Engineer: The target is a DUF2524 domain-containing protein.

Target sequence: MATRQSIDEFIQKSTETLEFANEQFDLSSRQEHYNEEEFSKAQLMLENTVNELEKLKDVANDQQRERLDRARVQIQSLQNQMILGISYDNE

Starting minibinder: MSIIERILRAIRRRARAKGQKRFRFLLYLAAIVAELMDDDDPIFERWFERLAERNPDAREVLEEVRREQ

A model of the two together, with the target as the first chain:
């Protein structure tokens, strides 16, 4: 069973990562202050968040694992939206 | 309607009405946390209140939700 502390730590890290990713996605969409390194860093941080979520699944019970899987789908959907936005803007 | 659902609904309305990407990302964040805190609406509300202290978009949402009560 995943502990409450480990879930809280994951939520805190995820909040920071999502705020950073949001900022980089907004900049890339406007192309006013685009930084390819910072956008790539945001994508890497989101991927690391998925990796940390998978580690939580190793100690999760069945109900917690299902919830973590749904959260993973949301994170990967966000990664995909960022990729589609970059592809459209870089044509 | 639970506090989680009211907050998520409010974020969705703003994302649609304003077309702003920051409310879409806020929706992803709130939805992820809601999945992890399925059993405890007061814990989700406290987390969102802390977020609203430093995130103006979350603050707008929280103020809207509280006006609806």
């Amino acid at each position: 069973m995943a502990t409450r502390q480990s879930i809280d730590e994951f939520i805190q890290k995820s909040t920071e990562t999502l705020e950073f990713a949001n900022e980089q996605f907004d900049l890339s969409s406007r192309q006013e202050h685009y930084n390819e390194e910072e956008f790539s860093k945001a994508q890497l941080m989101l991927e690391n968040t998925v990796n940390e979520l998978e580690k939580l699944k190793d100690v999760a019970n069945d109900q917690q694992r299902e919830r973590l899987d749904r959260a993973r789908v949301q994170i990967q959907s966000l990664q995909n939206q960022m990729i589609l936005g970059i592809s459209y803007d870089n044509e | 309607m639970s506090i989680i659902e009211r907050i998520l609904r409010a974020i969705r309305r703003r994302a649609r009405a304003k077309g702003q990407k920051r409310f879409r990302f806020l929706l992803y964040l709130a939805a992820i946390v809601a999945e992890l805190m399925d059993d405890d609406d007061p814990i989700f509300e406290r987390w969102f209140e802390r977020l609203a202290e430093r995130n103006p978009d979350a603050r707008e949402v929280l103020e809207e939700v509280r006006r609806e009560q």

Analyst: All the structures here are computed models, and the binding outcomes are predicted from them rather than measured.

Engineer: What happens with R54K, in the binder's third helix?

Analyst: Predicted affinity is essentially unchanged, so the start remains the incumbent. Arg54 forms a salt bridge with target Glu19, whereas lysine keeps the positive charge but finds no lasting partner. That bridge appears dispensable here.

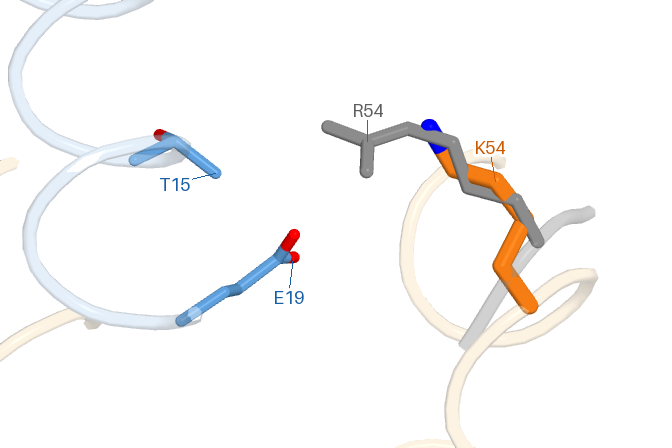
R54K near target Thr15 and Glu19, with the old side chain in gray, the new one in orange and target residues in blue. Each close-up shows one of several predicted models, with close polar atoms joined by dashes; some don't hold up in repeat predictions, and the text doesn't count them.

Engineer: And E35L, in the second helix?

Analyst: Computed binding goes down sharply. Glu35 lies against target Arg70 and pairs with its charge. Leucine puts a branched hydrocarbon in place of the acid, and the binder no longer has a reliable modeled position.

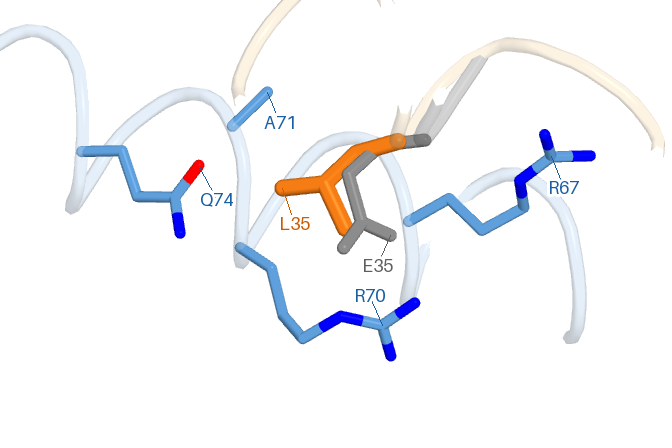
E35L beside target Arg67, Arg70, Ala71 and Gln74.

Engineer: Suppose I32T accompanies E35L.

Analyst: That design ranks far worse than the incumbent. Binder Ile32 normally nestles among target Leu18, Gln74 and Ile75, a helical turn from Glu35, but the mutant's contacts are uncertain. Since E35L alone causes a large drop, this says little about threonine.

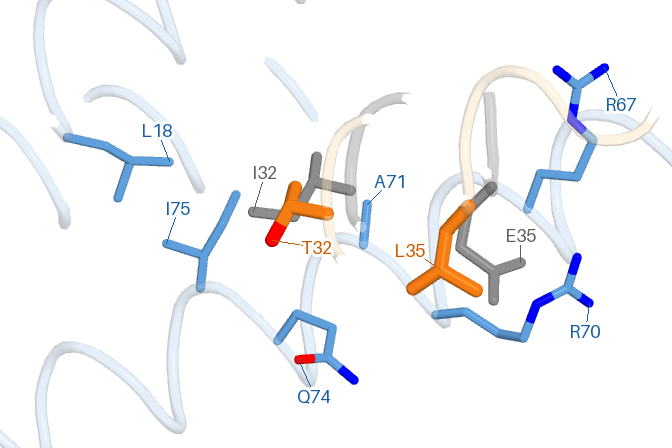
I32T and E35L with target Leu18, Arg70, Gln74 and Ile75.

Engineer: How does L8I with L29V fare?

Analyst: It ranks about level, and the pair is not kept. Binder position 8, in the first helix, makes no sustained contact with either side chain. In the second helix, Val29 touches target Leu18 just as leucine does. Elsewhere, binder Ile32 gains target Leu78 and binder Trp47 hydrogen-bonds to target Glu19, while binder Leu36 loses target Ile11.

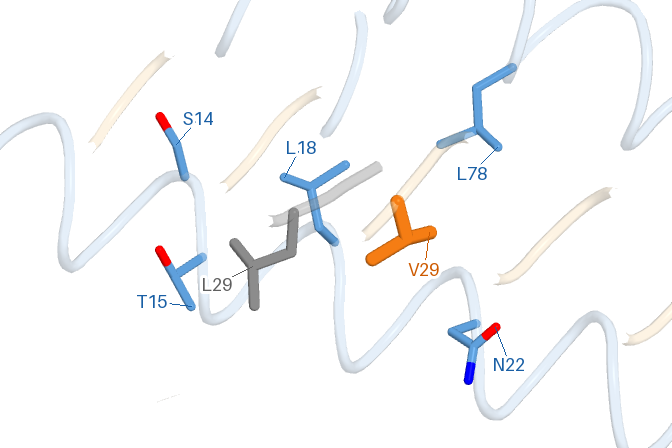
L29V among target Thr15, Leu18, Asn22 and Leu78.

Engineer: What about V33I and L36F, both in the second helix?

Analyst: Predicted affinity decreases. Binder Val33 only grazes target Ile11, while binder Leu36 rests on target Phe10 and Ile11. Both replacements are larger and may crowd this hydrophobic patch, but the new complex is too uncertain to show that, and neither mutation can be blamed individually.

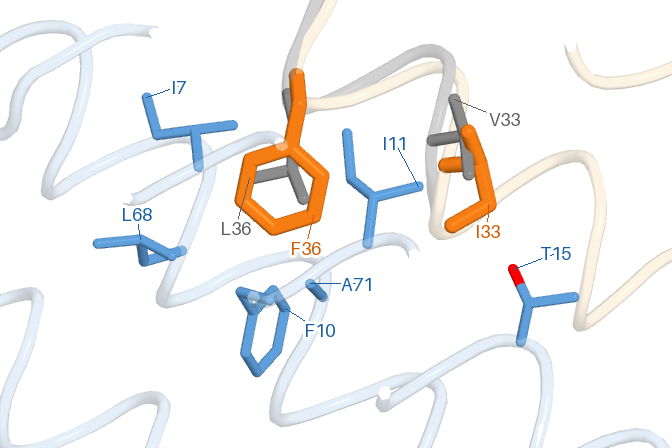
V33I and L36F near target Phe10, Ile11, Thr15 and Ala71.

Engineer: And L29V by itself?

Analyst: Computed binding goes up, making this the incumbent. Valine keeps target Leu18 and adds Asn22 and Leu78. Binder Ile32 also reaches target Leu78, binder Glu35 meets target Ala71, and binder Trp47 hydrogen-bonds to target Glu19. In exchange, binder Leu36 and Met37 lose target Phe10 and Ile11, respectively. The shorter side chain may let the helix settle differently, though the contacts do not explain why the benefit disappears alongside L8I.

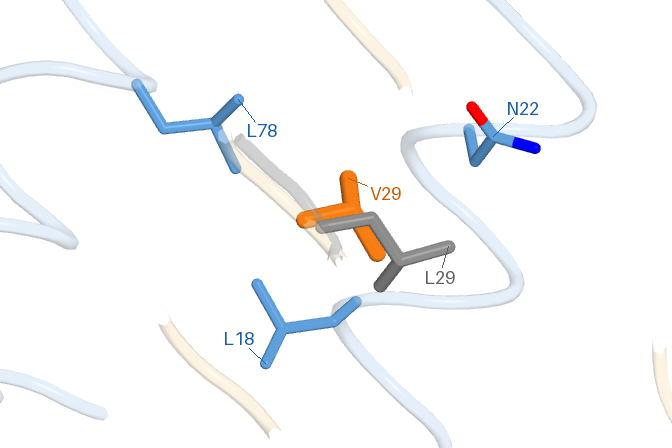
L29V with target Leu18, Asn22 and Leu78, the old binder superimposed on the new pose.

Engineer: With Val29 in place, what do R24L and E35L do?

Analyst: The pair is computed to be strongly unfavorable. Arg24, in the binder's second helix, only brushes target Gln81, whereas Glu35 touches target Ala71 and bridges to Arg70. No dependable arrangement emerges for the mutant. E35L is the likelier cause, given its effect alone.

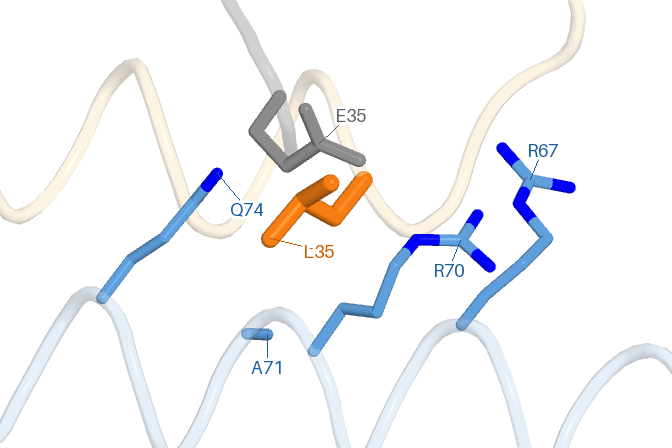
E35L facing target Arg67, Arg70, Ala71 and Gln74.

Engineer: How about an aromatic residue there, E35F?

Analyst: Predicted affinity decreases steeply. Phenylalanine cannot reproduce glutamate's salt bridge to target Arg70, and its own contacts cannot be assigned with confidence. Like leucine, it brings nonpolar bulk to a site bordered by arginines, which may be the difficulty.

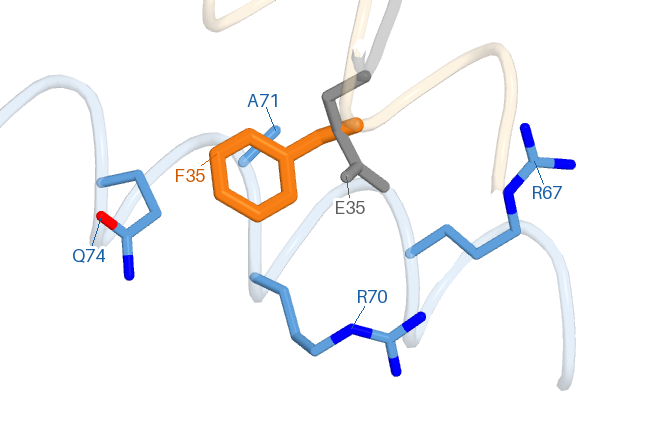
E35F next to target Arg67, Arg70, Ala71 and Gln74.

Engineer: What does I32A do?

Analyst: Computed binding holds steady, and the incumbent stays. Alanine retains target Leu18 and Gln74 but gives up Ile75 and Leu78. Meanwhile, binder Ala31 meets target Gln74 and binder Leu36 meets target Ala71, perhaps compensating for the smaller side chain.

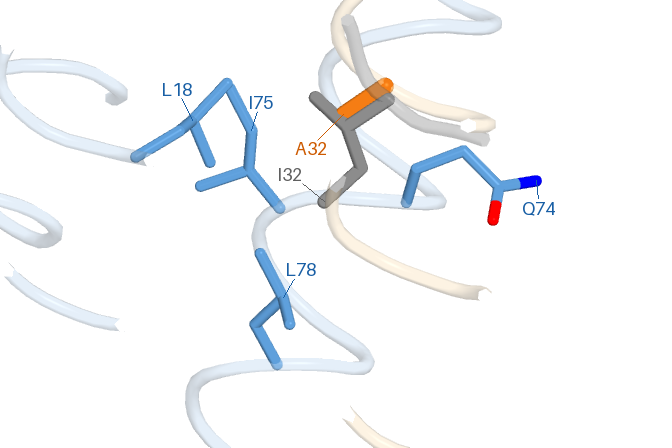
I32A among target Leu18, Gln74, Ile75 and Leu78.

Engineer: And Y28G, also in the second helix?

Analyst: Predicted affinity increases greatly, so Gly28 joins Val29 in the incumbent. Tyrosine lies across target Ser77, Leu78 and Gln81, while glycine scarcely reaches Leu78. Binder Val29 also loses target Leu78, and binder Glu35 loses target Ala71. These losses do not explain the gain, and glycine usually destabilizes helices. One possibility is that the large ring hinders the fit between the helices.

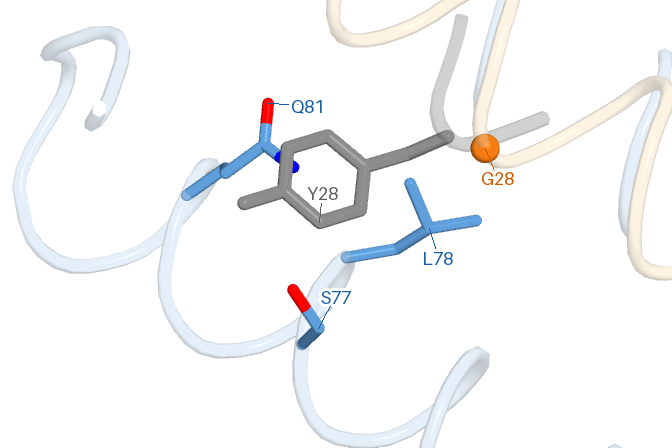
Y28G opposite target Ser77, Leu78 and Gln81.

Engineer: What comes of combining I32T with I43R?

Analyst: The design ranks better, and both mutations carry forward. Thr32 keeps target Leu18 and Ile75, trading Gln74 and Leu78 for Ala71. In the binder's third helix, Ile43 has no regular partner, but Arg43 forms a salt bridge with target Asp8.

Binder Val29 regains target Leu78, binder Leu36 meets target Ala71, and binder Glu35 adds a backbone hydrogen bond with target Arg67. Binder Lys21, Val33 and Leu36 lose their respective links to target Gly85, Thr15 and Ile11. The new charge pair plausibly helps, but the two mutations' contributions cannot be separated.

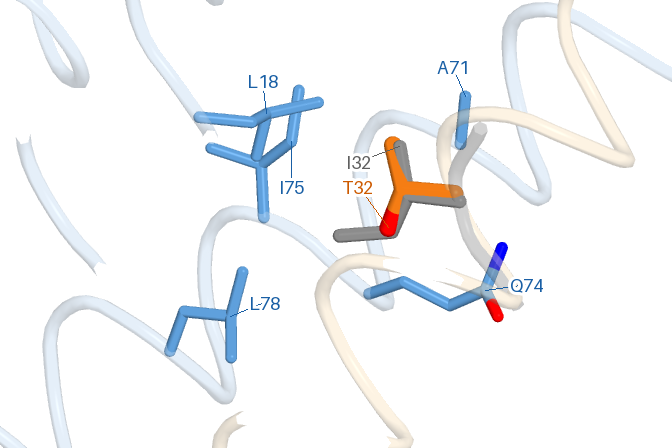
I32T surrounded by target Leu18, Ala71, Gln74, Ile75 and Leu78.

Engineer: What if V29L now restores leucine?

Analyst: Computed binding goes down, so valine stays. Leucine touches target Leu18 and Asn22 but loses Leu78, and binder Thr32 parts from target Ala71, although binder Phe25 gains a backbone hydrogen bond with target Gln81. This supports the idea that the more compact valine fits this site better.

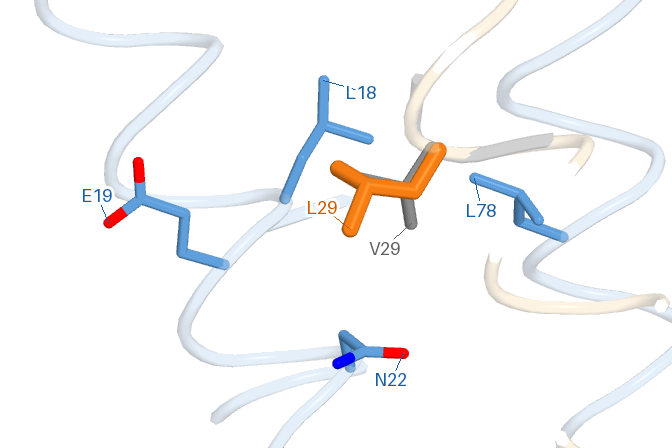
V29L near target Leu18, Glu19, Asn22 and Leu78.

Engineer: How does A31S compare?

Analyst: Its rank is about the same, and alanine is retained. Either residue at this second-helix position only skims target Gln74, so the added hydroxyl seems to find nothing useful to do.

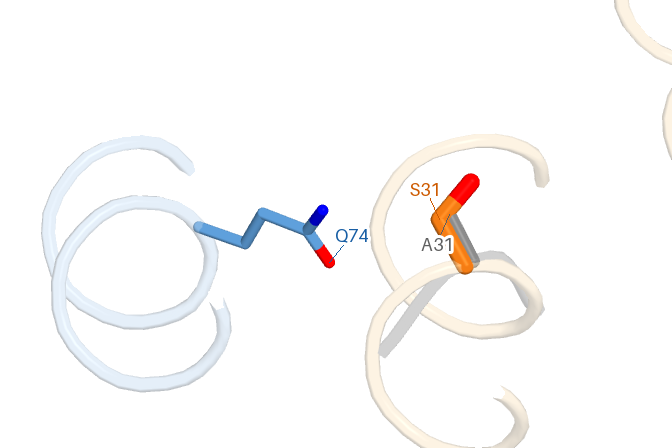
A31S beside target Gln74.

Engineer: And L36N with M37N, where the second helix runs into a loop?

Analyst: Together they are computed to be highly unfavorable. Binder Leu36 sits against target Ala71, and binder Met37 covers target Ile11 while making a backbone hydrogen bond with target Arg67. The mutant has no trustworthy placement. Polar amides are costly to bury without partners, so they probably suit this hydrophobic patch poorly.

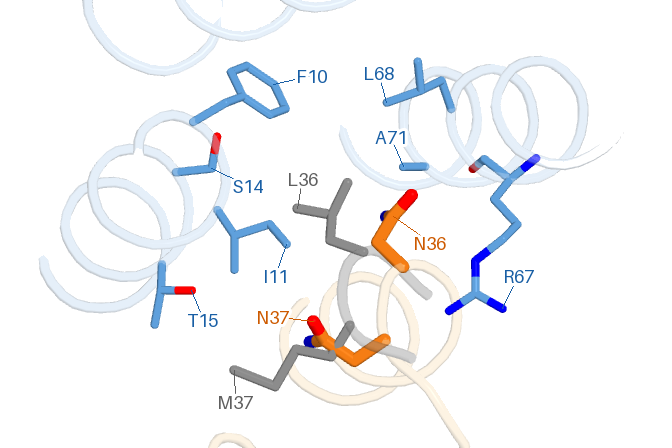
L36N and M37N overlaid on the earlier design's pose, with target Phe10, Ile11, Arg67 and Ala71.

Engineer: What about L36H alone?

Analyst: It ranks far worse. Leucine's contact with target Ala71 gives way to a complex too uncertain to interpret. Histidine is both more polar and differently shaped, and either property could matter. This isolates binder position 36 as sensitive, consistent with the designs containing phenylalanine or asparagine there.

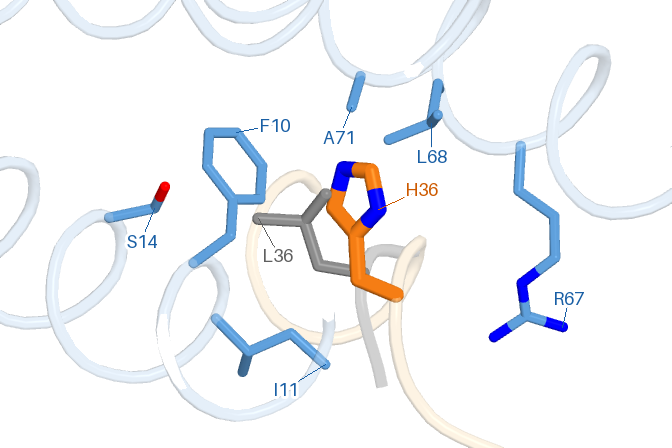
L36H overlaid on the earlier design's pose, near target Phe10, Ile11, Leu68 and Ala71.

Engineer: What is the effect of L26F with W47F?

Analyst: Predicted affinity hardly moves, and neither is adopted. Binder position 26, in the second helix, remains at the fringe of target Asn22. In the third helix, Phe47 preserves tryptophan's packing against target Thr15 and Glu19 but cannot donate its hydrogen bond. Binder Thr32 gains hydrogen bonding to target Gln74, and binder Val33 meets target Thr15. Conversely, binder Arg22 loses packing against target Asp26 and Ser29, and binder Asp39 loses its bridge to target Arg67. These changes may cancel out.

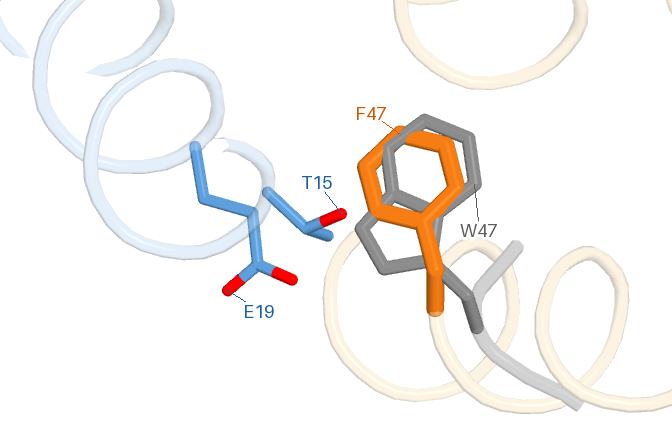
W47F against target Thr15 and Glu19.

Engineer: And E35A?

Analyst: Computed binding is about level, so the incumbent keeps glutamate. Alanine gives up the salt bridge to target Arg70 and the backbone hydrogen bond with Arg67, yet fits against target Arg70 and Ala71. Binder Phe25, Ala31 and Val33 gain interactions with target Gln81, Gln74 and Thr15, respectively, while binder Lys21 loses its bridge to target Asp89. The acid is therefore dispensable in this design. Leucine and phenylalanine may suffer more from bulk than from lost charge, although they appear in earlier backgrounds.

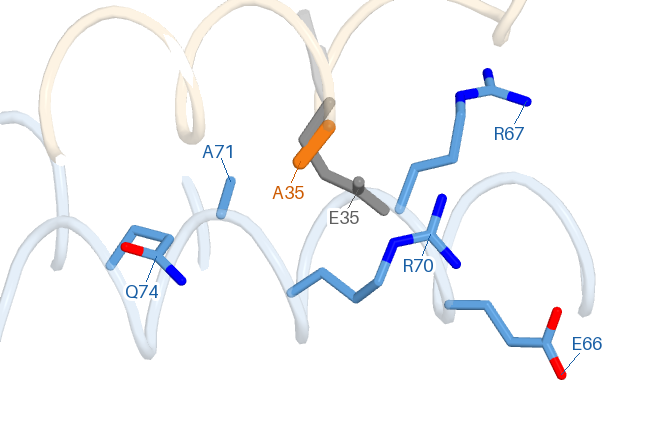
E35A with target Arg67, Arg70, Ala71 and Gln74.

Engineer: Which design is best overall?

Analyst: The incumbent carrying Y28G, L29V, I32T and I43R. It ranks far better than the start, and its interface is predicted with confidence.

Its sequence: MSIIERILRAIRRRARAKGQKRFRFLLGVAATVAELMDDDDPRFERWFERLAERNPDAREVLEEVRREQ

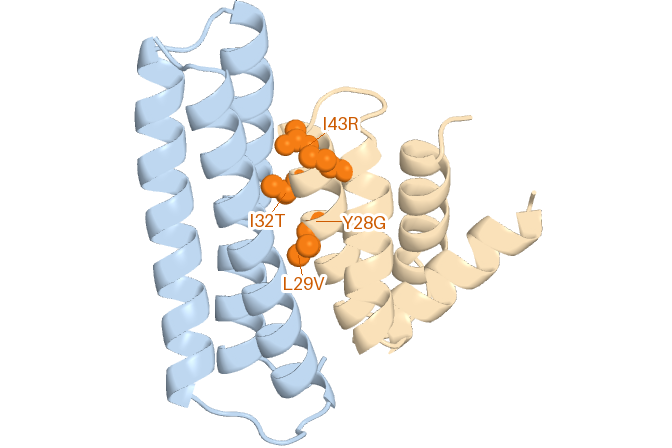
The whole final complex, with the target pale blue, the binder pale orange and side chains that differ from the start as orange spheres.

Engineer: So what does this target want from a binder?

Analyst: The predictions favor a second helix with compact residues at its center: glycine over tyrosine at binder position 28, and valine over leucine at 29, facing target Leu18 and Leu78. Binder position 32 accommodates isoleucine, alanine or, alongside Arg43, threonine. Larger hydrophobic residues flank this center. Binder Phe25, never varied, lies against target Phe25, Leu78 and Met82, while binder Leu36 and Met37 cover target Ala71 and Ile11.

Complementary charges surround that core in the model. Binder Arg43 pairs with target Asp8, binder Arg22 with target Asp26, and binder Glu35 and Asp39 with target Arg70 and Arg67. Binder Trp47, Arg50 and Arg54 gather around target Glu19, though designs with Phe47 or Lys54 rank about as well.

The predictions favor glutamate or alanine at binder position 35 and argue against bulky hydrophobic residues there. They also argue against replacing binder Leu36 with a polar or aromatic side chain. Along this helix, fit appears to matter more than how much of the target a side chain touches.